Client: The target is a bacterial dCMP deaminase family protein, with this sequence: MSQTRPGWDEYYLGIARAVAARASCLRRQVGAVVVVDNAIIATGYNGTPIGVRNCSDGGCPRCASDAPVGAGYDACICVHAEQNAIVFAARHGNATQGGVLYTTLRPCFGCAKEAIQAGIRRIVFAEPFAYASELEEVYRRLIEEAGVDLRHVPA

The starting minibinder is: GSSEELYEELQEAVLNIKNLMKKYGVDKYGDYEVAEFAQDNANDIINGKSVDEVRENLKKVFKDKVSDKDLDEYLSKVEKYAKEMLEFR

The two are predicted to dock like this:
Amino acid sequence: MSQTRPGWDEYYLGIARAVAARASCLRRQVGAVVVVDNAIIATGYNGTPIGVRNCSDGGCPRCASDAPVGAGYDACICVHAEQNAIVFAARHGNATQGGVLYTTLRPCFGCAKEAIQAGIRRIVFAEPFAYASELEEVYRRLIEEAGVDLRHVPA
Amino acid sequence: GSSEELYEELQEAVLNIKNLMKKYGVDKYGDYEVAEFAQDNANDIINGKSVDEVRENLKKVFKDKVSDKDLDEYLSKVEKYAKEMLEFR
């Protein structure tokens, strides 16, 4: 069976995965791409803010900890990939209205709210993430009421 | 596995570990961190870590107070999700 070109969702998710390879967070590598009118206007991966030591260099206490899961939650300074993509678009003067956010991981509440306010109309993600039942219902209602198309595209 | 089935299985694992944290007095995790915790346990298995290895880390989180029966129930849900995720690869 010959393989034709990937569809647009698979294509941009593939680029998001490549972006994730630059992530400096020791715990988790996420990549995100914002697309407007079939043009990539920003990318972002999770990591410490510009000018701050990378997680691999001990810059984030949570990421540098060798303690069991849960240590250092209060001190996490890493910026999510989705946040970076949206903020970098703004930093460089690129409008995100009407855009599609492609991300390797379903956005958290914070990133979802930011994407909505950035005018993102569709979010495409590769890896699932889910809150406990009650909070997950709030998340899904938020997305539905905002009119954002949230789509899981498996790798 | 459909995407909705994956989602439901992940939710079941997240709810289970949230309930165990309440039962055993582990109260420093917010809702995001609980979800992250479950996903990390599943990703460890997807990436080749043994279930016994994940179990030992869980015992540390619960300071050895959690029963093996409770851990078995939780880990069965985590494994189910992990197996289905591997089928997508």

Consultant: All structures and binding effects here are predictions, as none of these binders has been made or tested.

Client: What does L15→M/A35→Y do to the binder?

Consultant: L15, in helix 1, grazes the target's S133, while A35, in helix 2, rests against its F129 and Y131. Predicted affinity falls sharply, and no reliable binding pose emerges. Tyrosine may be too large for alanine's space, but the two replacements cannot be judged separately.

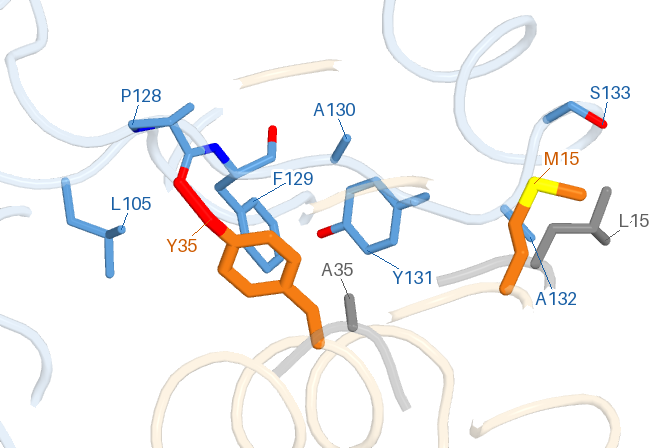
L15→M/A35→Y near target residues F129, Y131 and S133, with old side chains gray, new ones orange and the target's blue. Dashes in these pictures mark polar contacts in a single prediction; the discussion ignores those that don't recur across predictions.

Client: And L10→M?

Consultant: L10, in helix 1, lies against the target's P128, F129 and A130. Predicted affinity holds about level. Methionine only brushes A130, but gains elsewhere, including binder Y7 meeting target P128, may compensate. The starting design remains the parent sequence.

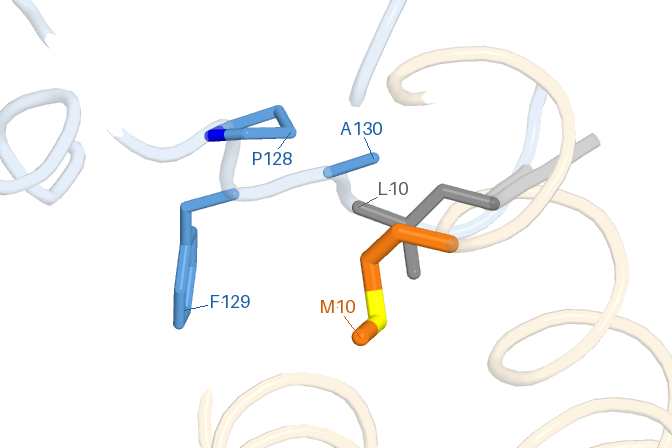
L10→M beside target residues P128, F129 and A130.

Client: What about S3→Q/E36→Y?

Consultant: S3, in helix 1, hydrogen-bonds to target H152. E36, in helix 2, forms a salt bridge with target R62 and touches F129. With this pair, predicted affinity falls. Glutamine bonds to the H152 backbone, tyrosine lies against target R28, Y73 and F129, and binder Y7 loses its hydrogen bond to target R106. Giving up a negative charge near two arginines could be costly, though either replacement may be responsible.

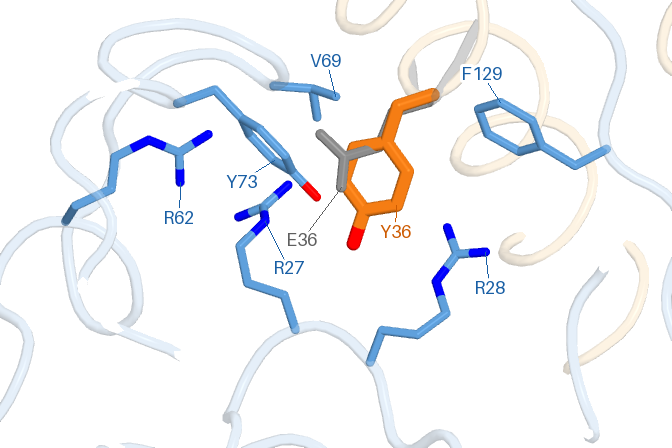
E36→Y among target residues R28, R62, Y73 and F129.

Client: How does L15→N fare?

Consultant: The leucine makes only glancing contact with target S133. Predicted affinity rises, and this design becomes the parent sequence. Asparagine hydrogen-bonds to both the side chain and backbone of S133. A short amide probably suits this polar spot, even though binder E36 loses its bridge to target R62.

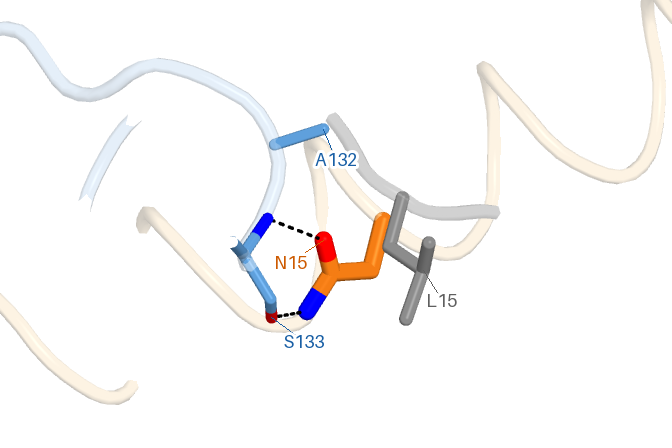
L15→N beside target residues A132 and S133.

Client: What happens with Q11→D?

Consultant: Q11, in helix 1, leans on target E136. There is little change in predicted affinity, so the parent sequence stays. Aspartate puts a negative charge near that glutamate. New hydrogen bonds, from binder Y7 and E33 to the target backbone at F129 and Y73, may offset the repulsion.

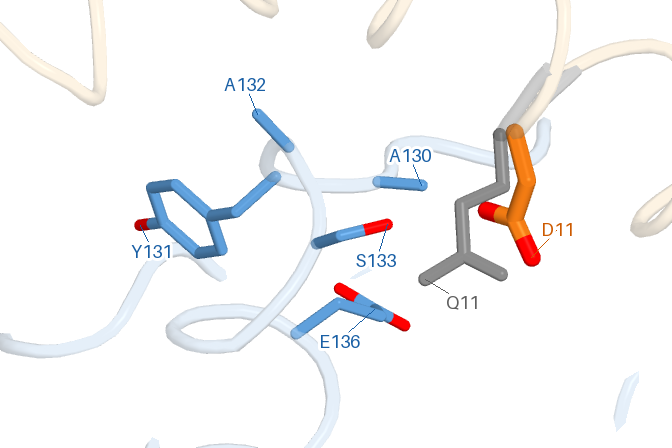
Q11→D near target residues S133 and E136.

Client: And A35→K?

Consultant: In the parent sequence, A35 sits against target F129. Predicted affinity falls steeply, with no dependable pose. A long, charged side chain probably cannot fit where a methyl group meets an aromatic ring.

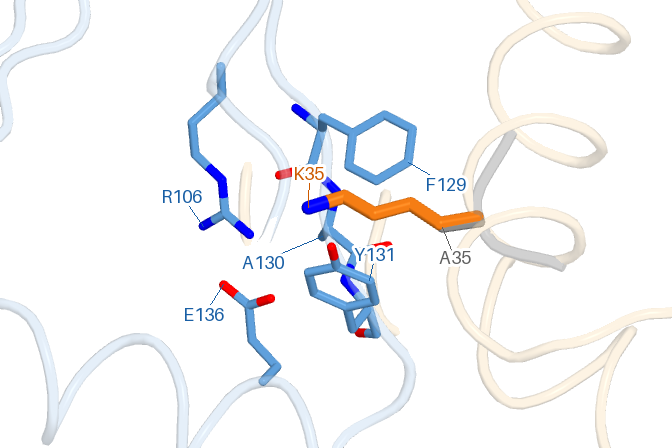
A35→K overlaid on the parent sequence's pose, near target residues F129 and Y131.

Client: What comes of Y32→I?

Consultant: Y32, in helix 2, spans the target's C108, F129 and Y131. Predicted affinity is essentially unchanged, and the replacement is not kept. Isoleucine reaches only Y131, while binder E36 switches its salt bridge from target R28 to R62 and binder F37 picks up target Y73. Such adjustments may make up for the missing ring.

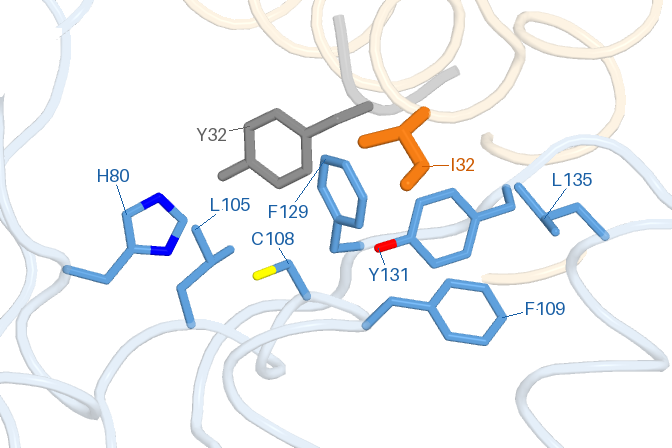
Y32→I near target residues C108, F129 and Y131.

Client: How about D31→N/A35→P?

Consultant: Both are in helix 2, with D31 against target L135 and A35 against target F129. The result is a large fall in predicted affinity and no trustworthy pose. Proline lacks the backbone hydrogen a helix needs and could distort this one, although removing the aspartate's charge may also contribute.

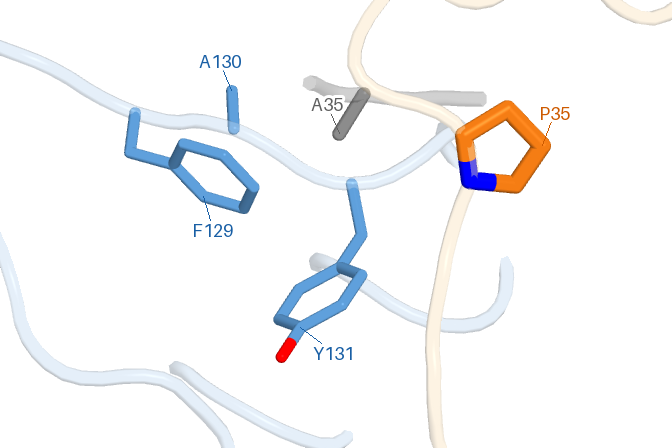
A35→P overlaid on the parent sequence's pose, beside target residues F129, A130 and Y131.

Client: And Q11→M/E33→T?

Consultant: Q11 contacts target E136, while E33, in helix 2, just skims target G70 and Y73. Predicted affinity falls a long way, and the model finds no convincing pose. The old contacts do not explain so large an effect. Threonine is a poor helix former, but neither replacement can be singled out.

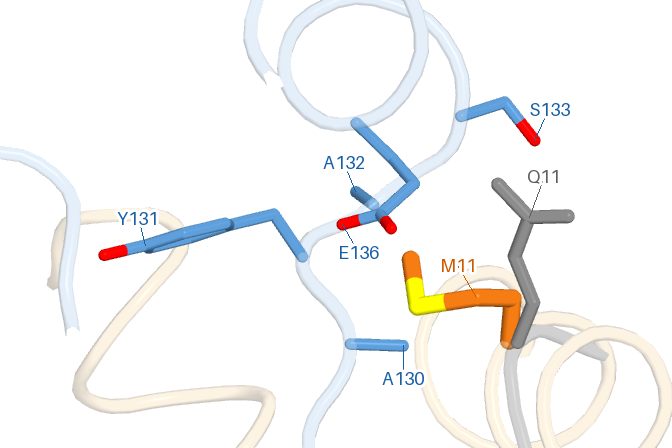
Q11→M overlaid on the parent sequence's pose, near target residues S133 and E136.

Client: What does A35→V do?

Consultant: The alanine's methyl group meets target F129. Predicted affinity falls heavily. Valine touches target F129, A130 and Y131, yet binder Q39 and N43 both lose their hydrogen bonds to target E127. Even a little extra bulk seems to disturb how helix 2 sits, which would also fit the designs with tyrosine, lysine and proline here.

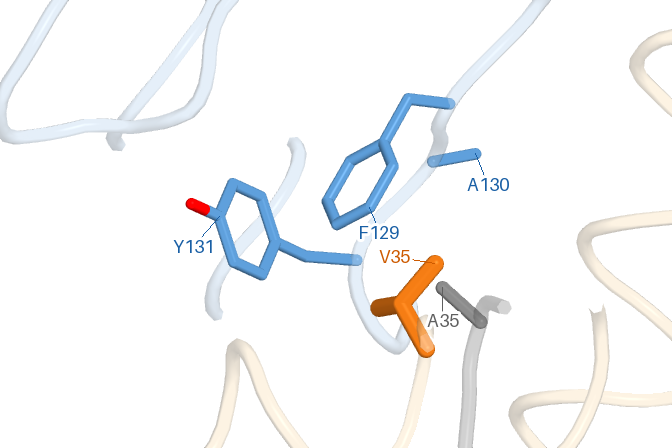
A35→V against target residues F129, A130 and Y131.

Client: What about Q11→I?

Consultant: The glutamine rests on target E136. Here predicted affinity rises, giving a new parent sequence that also retains N15. Isoleucine contacts both S133 and E136, binder Y7 bonds to the target's F129 backbone, and binder E36 regains target R62. A compact, branched, nonpolar side chain may fill this space well without aspartate's repulsion.

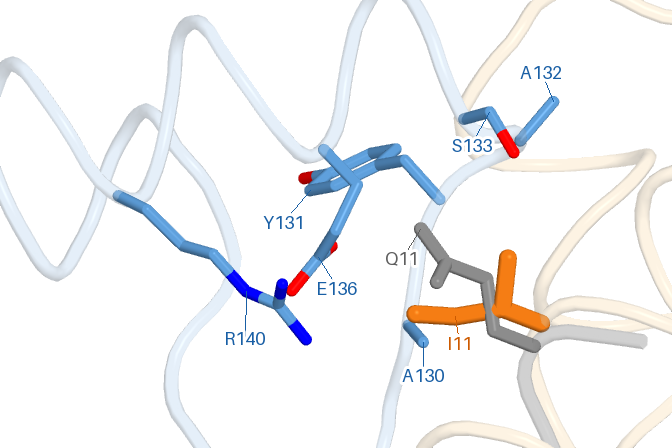
Q11→I beside target residues S133 and E136.

Client: And L10→F?

Consultant: L10 still lies along target P128, F129 and A130. Predicted affinity falls. Phenylalanine keeps the last two but loses P128, and binder Y7 loses its bond to the F129 backbone. Methionine gave up P128 without a predicted penalty, so the ring's rigid bulk is the likelier cause.

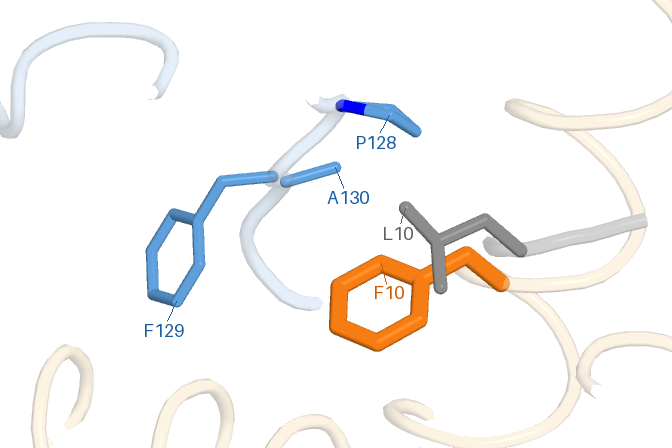
L10→F beside target residues P128, F129 and A130.

Client: How does A35→L/E36→L turn out?

Consultant: A35 nestles against target F129 and Y131, and E36 bridges to target R28 and R62. A steep fall in predicted affinity follows, with no credible pose. Crowding at position 35 would match the earlier designs, but this one also removes the charge behind both salt bridges, so the effects cannot be separated.

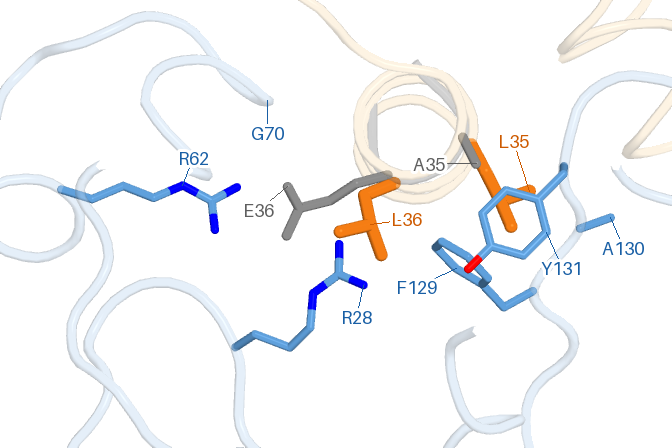
A35→L/E36→L overlaid on the parent sequence's pose, near target residues R28, R62, F129 and Y131.

Client: What about V61→I?

Consultant: V61, in helix 3, has no consistent contact with the target. Predicted affinity barely moves, and the parent sequence stands. Isoleucine makes no lasting contact either, so the extra carbon probably matters little to the interface.

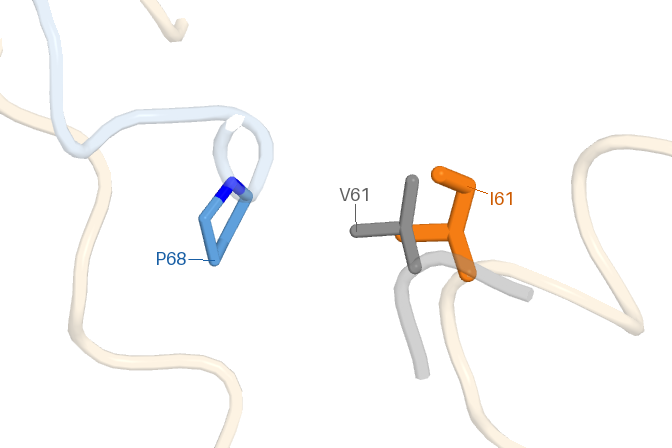
V61→I shown with target residue P68.

Client: And F37→L/M85→Y?

Consultant: F37, in helix 2, touches target V69, and M85, in helix 4, touches target P128. Predicted affinity rises, and both replacements are kept. The new side chains have the same partners, so the contacts leave the gain unexplained. Leucine may fit valine more neatly, or tyrosine's ring may sit well on proline, but neither is assessed alone.

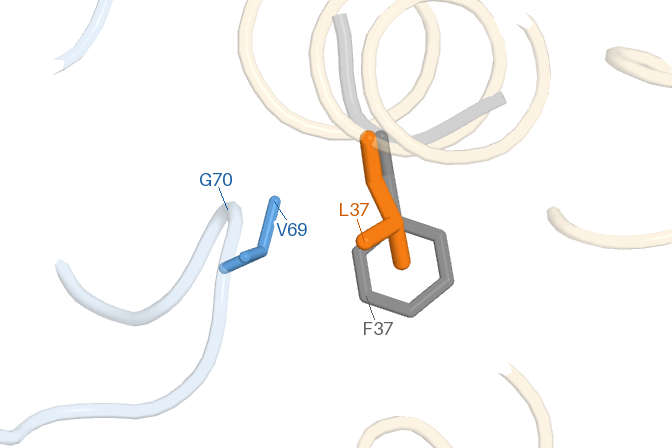
F37→L beside target residues V69 and G70.

Client: Which design is best overall?

Consultant: The one carrying Q11→I/L15→N/F37→L/M85→Y, whose predicted affinity is far above the starting design's and whose interface is modelled with confidence. Its sequence is: GSSEELYEELIEAVNNIKNLMKKYGVDKYGDYEVAELAQDNANDIINGKSVDEVRENLKKVFKDKVSDKDLDEYLSKVEKYAKEYLEFR

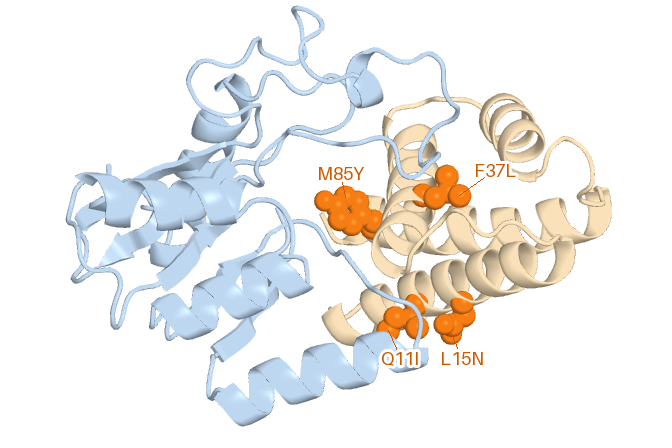
The final complex, with the target pale blue, the binder pale orange and side chains that differ from the start as orange spheres.

Client: So what does this target want from a binder?

Consultant: The predictions favor two helices fitted closely around the target's stretch from E127 to E136. On binder helix 1, they favor isoleucine at 11 against S133 and E136, and asparagine at 15 to bond with S133. Y7, L10 and V14 cover the target's loop from P128 to A132, with methionine tolerated at 10.

On binder helix 2, they favor alanine at 35 against F129 and Y131, while 32 accepts tyrosine or isoleucine. In the final model, acidic E36 and D40 face the target's arginines, and the amides of Q39 and N43 bond to its E127, though none of these four is varied alone. Leucine at 37 and tyrosine at 85 are favored as a pair, covering target V69 and P128.

The predictions argue most strongly against anything larger than alanine at binder position 35. They also discourage phenylalanine at 10 and, less certainly, losing the negative charge at 36 or combining methionine at 11 with threonine at 33.